# Nanobody replacements against ADP-ribosylation factor-like protein 3

Target, ADP-ribosylation factor-like protein 3 from Araneoidea: MSVLLNAAENKWKACMIVGGCAVVGISAYTFYSYYQNKRRMIDEGFEDISIIDDSVKKILVLGLSGAGKSTFLCQLSLSENNSMLPDNSGGLNVVSVHCKKGRVLNFSEMGGSENIRMYWYNFVQDTDLLIYIVDSTDEHRLAESVKELRILTACDKLKKTPIIILANKQDLQNAASPESIAAAFGIPELSRQNKIAVFPLEMPPDSDGVSQSVLKVKKIAIDLCLGK

Starting nanobody, numbered sequentially along the chain: EVQLQASGGGLVQAGGSLRLSCAASRSLFRSAWFGWYRQAPGKQRELVASIIGDDAKNYPDSVKGRFAISRDNAENTVYLQMNSLKPEDTAVYYCNTFTSSGRDFWGQGTQVTVSS

Structure prediction before any mutation:
């Protein structure tokens, strides 16, 4: 067996282990969020106490199969200072990011296979941020990826929701540029309805730790959902 | 109080530059999203620059490399630097913010006219 096959297998096994422990992580994050809320209330200068009580934000992570949704959640979970346990069953995977004032961002992934995409519409209700991940190397399915996002944005449930398109796999030489991805999605037209932006993402399998691009997206999500 | 105030428009010759300013109230400047839009007569309003946080910037191809958005946290102001202006950039320019509570705020428009 090549050394490359062994390295990929090890990283996949690590992601599967993290996914299998999601239930424990969700429970721990719920308790930690409550404790942090009590400790950090004073630090931020509040105008409205109800903001603290309603400070769980829903971030939906969508994209076609193979776009990199699970890898993104896995790296996001590694960036947190707790045991992270995304569900790896192909249903809803959730990773919680804990912020100041006990505020929490819940990143929820849904599967991107054709059979599961029909249910995306049912889960966009009350979404505070939509993250849409695109495989920048998958020219054959780019039109399909565009079509699926267009179906979602036609939905009244997303009319006011900001959208971040992540042009993934930018570490690969054949990846379409973020600009080419933006052009394919027709960003000028979508921008009339939604606050929308395109950012690069890369998560090379042989890198140590969490990609800087994932950390940037985490910061963008915090800023958009919670303000500066 | 005035929450968003755009300024800096004017008449300029093709190839010239302008810098638009959008001053925001301190509370509104805490918003992460700021965008510049333009609307030419008979056309739909279009986004020409956006910034999320301090440095996550996006531009459509029509202005990329010519326009630059920035924010100055000390002055509570967002800027649009417009270089290499073309007659087709003639429009009313609007600044916009979107708060985490979901409220959308628009500045007054400022006219930019680029003569050939």

All structures and binding effects here, however plausible, are computed predictions rather than measurements.

## The CDR loops and the target's C-terminal region

The first mutant changes the binder's alanine 32 to aspartate, glycine 53 to tryptophan, aspartate 54 to asparagine and serine 100 to arginine. It ranks far worse than the start and has no reliable pose. Ala32 originally rests against the target's Asp223, and Asp54 pairs with its Lys228. Charge repulsion and a lost salt bridge are plausible costs, but the replacements cannot be judged separately.

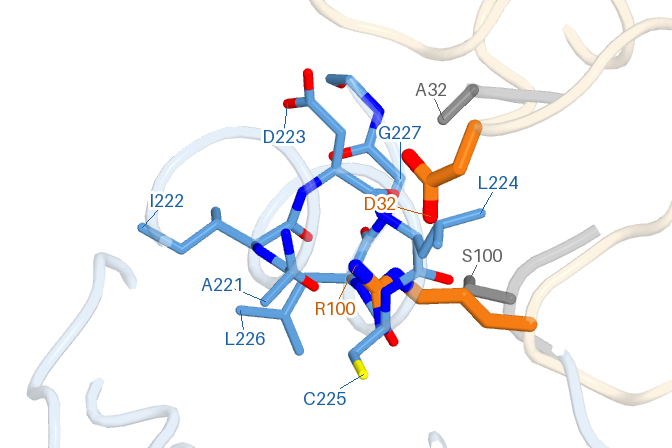
Serine 100 to arginine and alanine 32 to aspartate, laid onto the earlier pose near target residues Ala221 to Lys228, with old side chains gray, new ones orange and target residues blue. These views use one predicted model apiece and draw its polar contacts as dashes; only those that persist from model to model count as bonds in the text.

Changing alanine 56 to leucine in CDR2 is predicted to strengthen binding. Both residues contact the target's Phe199 and Ile220, and the larger one probably covers this hydrophobic patch better, although the binder's Ile52 and Asn58 lose contacts. This becomes the running best.

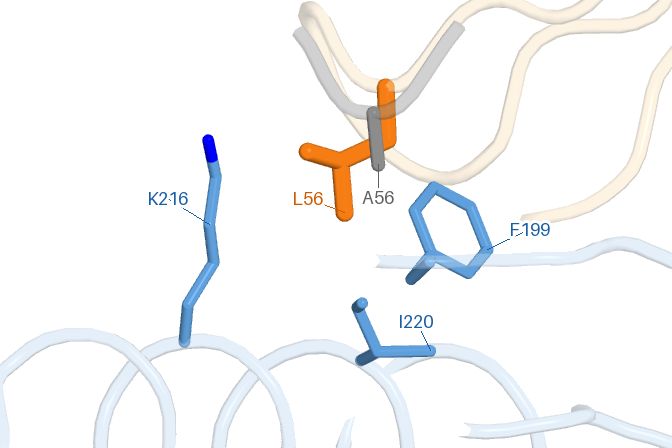
Alanine 56 to leucine, beside the target's Phe199, Lys216 and Ile220.

With arginine 30 to tyrosine in CDR1, predicted affinity falls. The backbone-to-backbone hydrogen bond with the target's Lys228 survives, but arginine's additional bond to that backbone disappears, perhaps with too little to offset it.

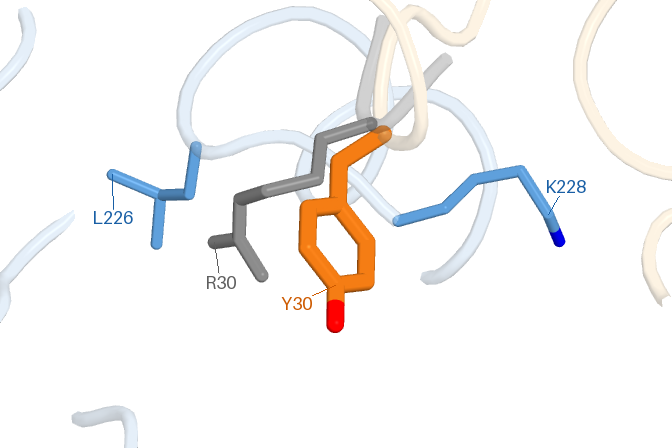
Arginine 30 to tyrosine, near the target's Leu226 and Lys228.

Phenylalanine 98 to leucine in CDR3 is predicted to be beneficial. Leucine keeps the contacts with the target's Lys160, Pro162 and Lys195 and adds Thr161, suggesting that a branched side chain fits here more easily than a ring. Although the binder's Tyr37 and Asn96 lose hydrogen bonds to Lys195, the replacement joins Leu56 in the running best.

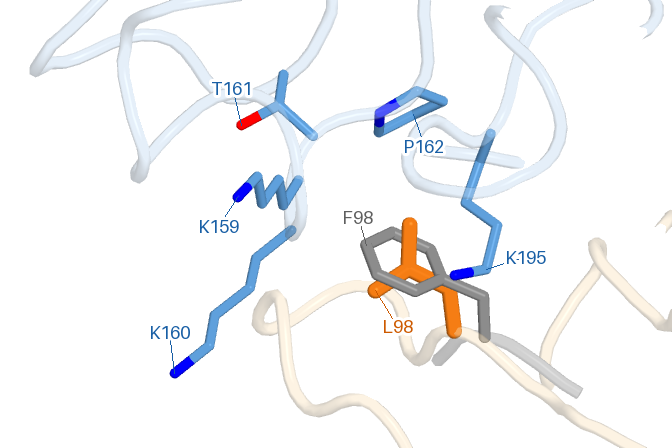
Phenylalanine 98 to leucine, beside the target's Lys159 to Pro162 and Lys195.

## Around the target's Lys228, Lys195 and Phe199

The next mutant combines arginine 30 to glutamate, glycine 53 to aspartate, aspartate 54 to threonine and aspartate 104 to tryptophan. It ranks far worse, and its placement is uncertain. It removes the acids that pair with the target's Lys228 and Lys195 and introduces one near its Asp223; any of these could contribute.

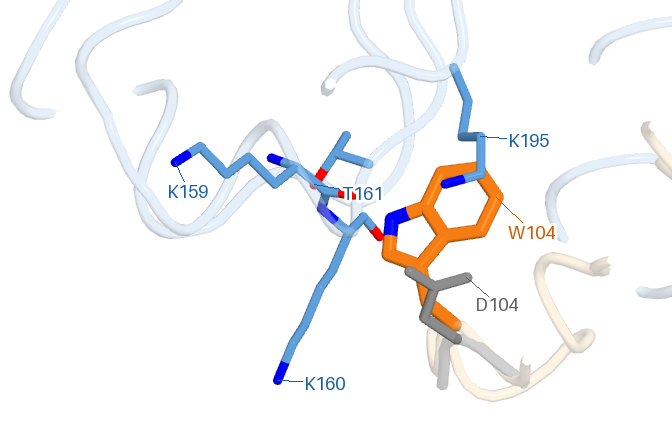
Aspartate 104 to tryptophan, laid onto the earlier pose near the target's Lys159, Lys160, Thr161 and Lys195.

Aspartate 54 to tyrosine alone is predicted to be strongly deleterious. No dependable complex emerges. A bulky, neutral ring cannot form the salt bridge to the target's Lys228, which suggests that this position needs an acid.

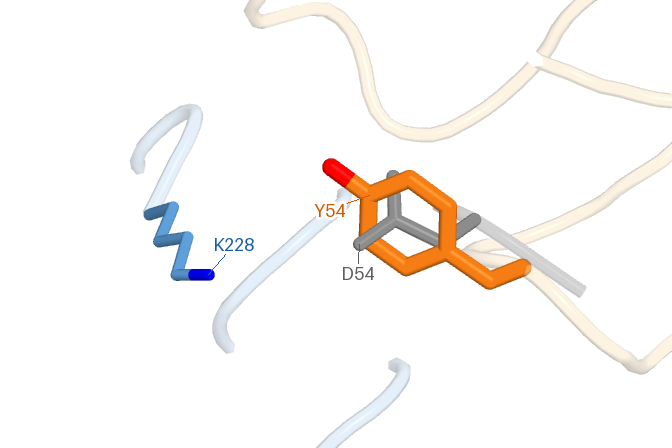
Aspartate 54 to tyrosine, with the target's Lys228.

Together, serine 31 to glutamate, alanine 32 to arginine, glycine 53 to tryptophan and leucine 56 to phenylalanine give what is expected to be a much weaker binder. All four enlarge residues near the target's Asp223, Leu224, Lys228 or Phe199. Crowding is possible, but without a trustworthy pose the cause stays open.

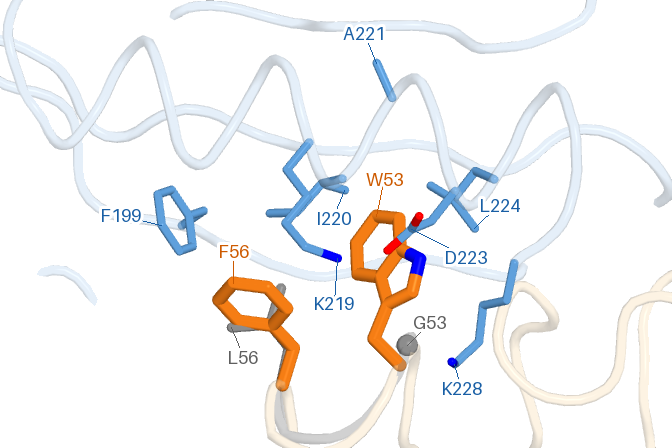
Glycine 53 to tryptophan and leucine 56 to phenylalanine, laid onto the earlier pose near the target's Phe199, Ile220, Asp223 and Lys228.

Predicted affinity falls sharply with serine 31 to tryptophan. Serine only grazes the target's Lys228, whereas tryptophan lies against Gly227, and the binder's Leu98 loses touch with the target's Lys160 and Thr161. The large ring may shift how the nanobody sits.

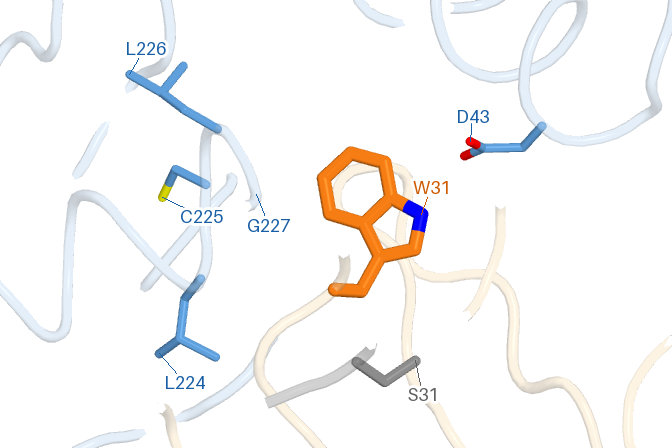
Serine 31 to tryptophan, near the target's Asp43 and Leu224 to Gly227.

A mutant carrying arginine 30 to histidine, isoleucine 52 to threonine, leucine 56 to asparagine and asparagine 96 to serine ranks far worse. Its binding mode is unresolved. Polar residues replace the two that cover the target's Leu224, Phe199 and Ile220, a likely but unisolated cost.

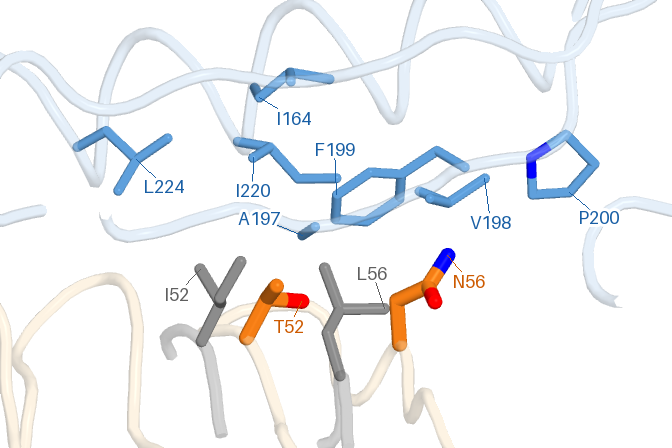
Isoleucine 52 to threonine and leucine 56 to asparagine, near the target's Ala197, Phe199, Ile220 and Leu224.

Isoleucine 52 to tyrosine is predicted to weaken binding greatly. Isoleucine touches the target's Leu224; tyrosine also reaches Ala197, Phe199 and Ile220 and hydrogen-bonds to the Ala197 backbone. These added contacts do not explain the loss, though a large ring might strain the fit.

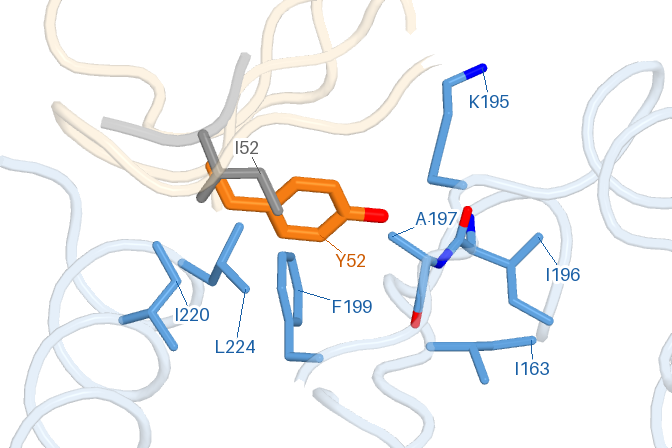
Isoleucine 52 to tyrosine, among the target's Ala197, Phe199, Ile220 and Leu224.

## CDR3 and the loops near the target's Asp223

Serine 100 to glycine ranks worse. The backbone hydrogen bond to the target's Lys57 remains, but contact with Cys225 and Leu226 goes, so even this small side chain appears to contribute.

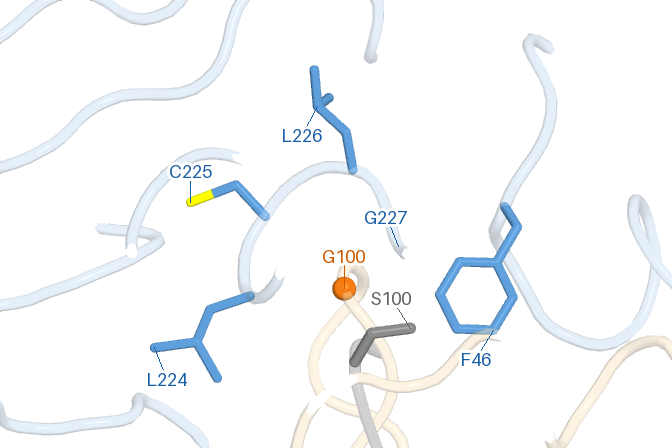
Serine 100 to glycine, near the target's Phe46 and Leu224 to Gly227.

Combining glycine 53 to serine, leucine 56 to alanine, leucine 98 to phenylalanine and glycine 102 to arginine is predicted to be neutral. Ser53 hydrogen-bonds to the target's Asp223, while Arg102 forms a salt bridge with its Asp128 and bonds to the Thr127 backbone. These gains may offset the removal of both beneficial leucines. The running best is unchanged.

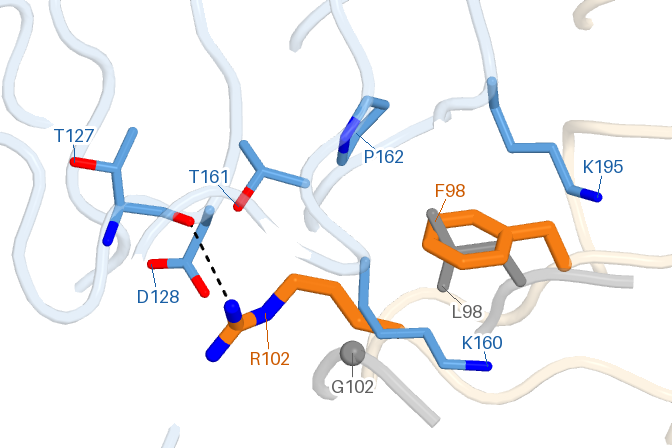
Leucine 98 to phenylalanine and glycine 102 to arginine, near the target's Thr127, Asp128, Lys160, Pro162 and Lys195.

Glycine 53 to asparagine leaves predicted affinity about level and is not kept. Glycine scarcely meets the target's Asp223, while asparagine touches it and forms a hydrogen bond, which may only repay the cost of displacing water.

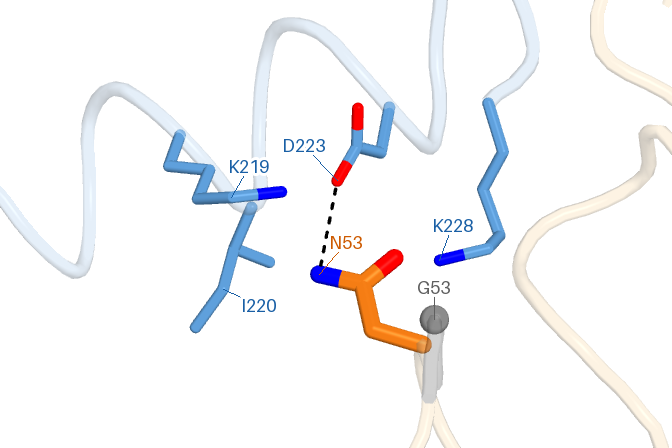
Glycine 53 to asparagine, near the target's Lys219, Ile220, Asp223 and Lys228.

With arginine 30 to aspartate, phenylalanine 34 to tryptophan, asparagine 58 to glutamine and glycine 102 to arginine, predicted affinity rises. Asp30 retains the backbone bond to the target's Lys228, and position 34 still makes no lasting target contact. Gln58 reaches further than asparagine, touching the target's Ala197 and hydrogen-bonding to its Ile196 backbone. Where glycine only brushed the target's Lys160, Arg102 lies along Asp126, Asp128 and Lys160, forming a salt bridge with Asp128. The binder's Trp33 also gains hydrophobic contacts with the target's Pro162 and Ile164. No single replacement can be credited, and all four enter the running best.

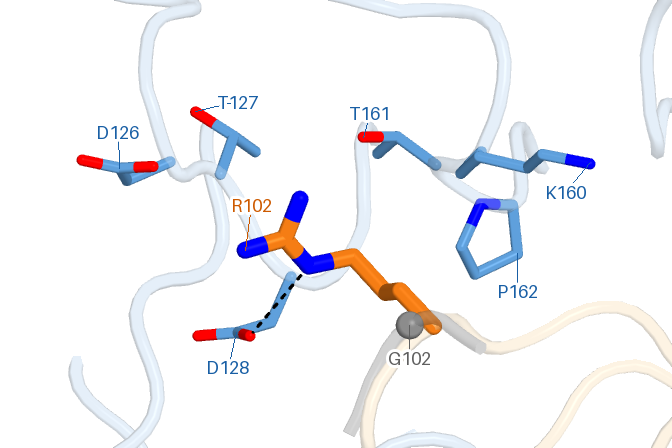
Glycine 102 to arginine, beside the target's Asp126 to Asp128 and Lys160 to Pro162.

Serine 31 to phenylalanine is predicted to be deleterious. Like serine, the ring hardly reaches the target's Lys228, so the contacts offer no clear explanation. Both aromatics tried here rank below serine.

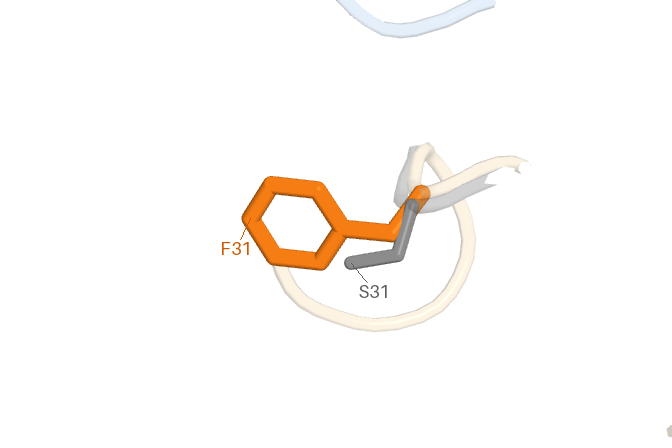
Serine 31 to phenylalanine, with no target residue close enough to be drawn.

The mutant with aspartate 30 to asparagine, glycine 53 to asparagine, leucine 98 to phenylalanine and serine 100 to proline is expected to be a weaker binder. Asn30 keeps its backbone bond and Asn53 bonds to the target's Asp223. However, Phe98 loses the target's Lys160, and Pro100 loses both Cys225 and the bond to Lys57. Proline's lack of a backbone NH could matter, though its effect is not isolated.

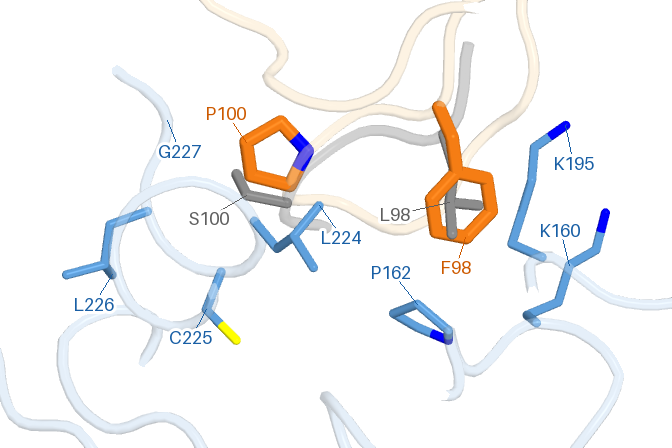
Serine 100 to proline and leucine 98 to phenylalanine, near the target's Lys160, Pro162, Lys195, Cys225 and Leu226.

Aspartate 54 to glutamate ranks about the same and is not adopted. Glutamate preserves the salt bridge with the target's Lys228, while shedding both the bridge to Lys219 and an unfavorable approach to Asp223. These two changes may cancel.

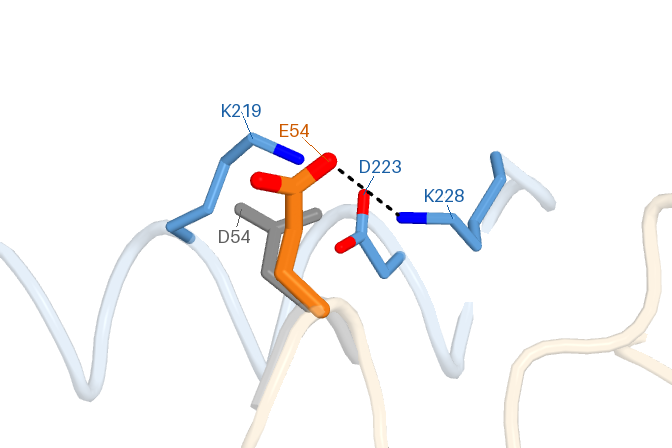
Aspartate 54 to glutamate, near the target's Lys219, Asp223 and Lys228.

## The whole interface

The overall best carries Asp30, Trp34, Leu56, Gln58, Leu98 and Arg102. It ranks far better than the start, and its interface is modelled with confidence.

Final sequence: EVQLQASGGGLVQAGGSLRLSCAASRSLFDSAWWGWYRQAPGKQRELVASIIGDDLKQYPDSVKGRFAISRDNAENTVYLQMNSLKPEDTAVYYCNTLTSSRRDFWGQGTQVTVSS

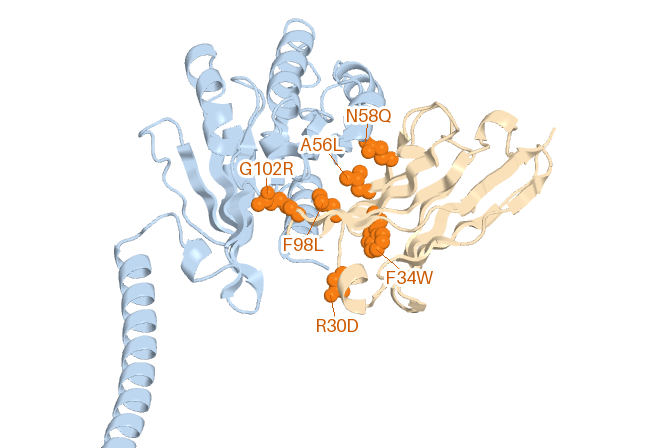
The final complex, with the target pale blue, the binder pale orange and side chains that differ from the start as orange spheres.

The predictions favor moderately sized hydrophobic side chains at three binder positions: isoleucine at 52 against the target's Leu224, leucine at 56 against Phe199, and leucine at 98 against Lys160, Pro162 and Lys195. The binder's Trp33, never varied, spans the target's Pro162, Ile164, Lys195 to Ala197 and Leu224.

Around this core, the predictions favor an acid at binder position 54 for the target's Lys228, and serine at 100 beside its Cys225 and Leu226. With less direct support, they favor Asp104 for the target's Lys160 and Lys195, Arg102 for its Asp128, and Gln58 for its Ile196 backbone. The unvaried framework residues Gln44 and Leu47 meet the target's Arg192 and Ser191.

The predictions argue against aromatic rings at binder positions 30, 31, 52, 54 and 98, and against glycine at 100. Extra contacts alone are a poor guide: a new hydrogen bond at 53 brings no predicted gain, and tyrosine at 52 touches more of the target yet ranks far worse.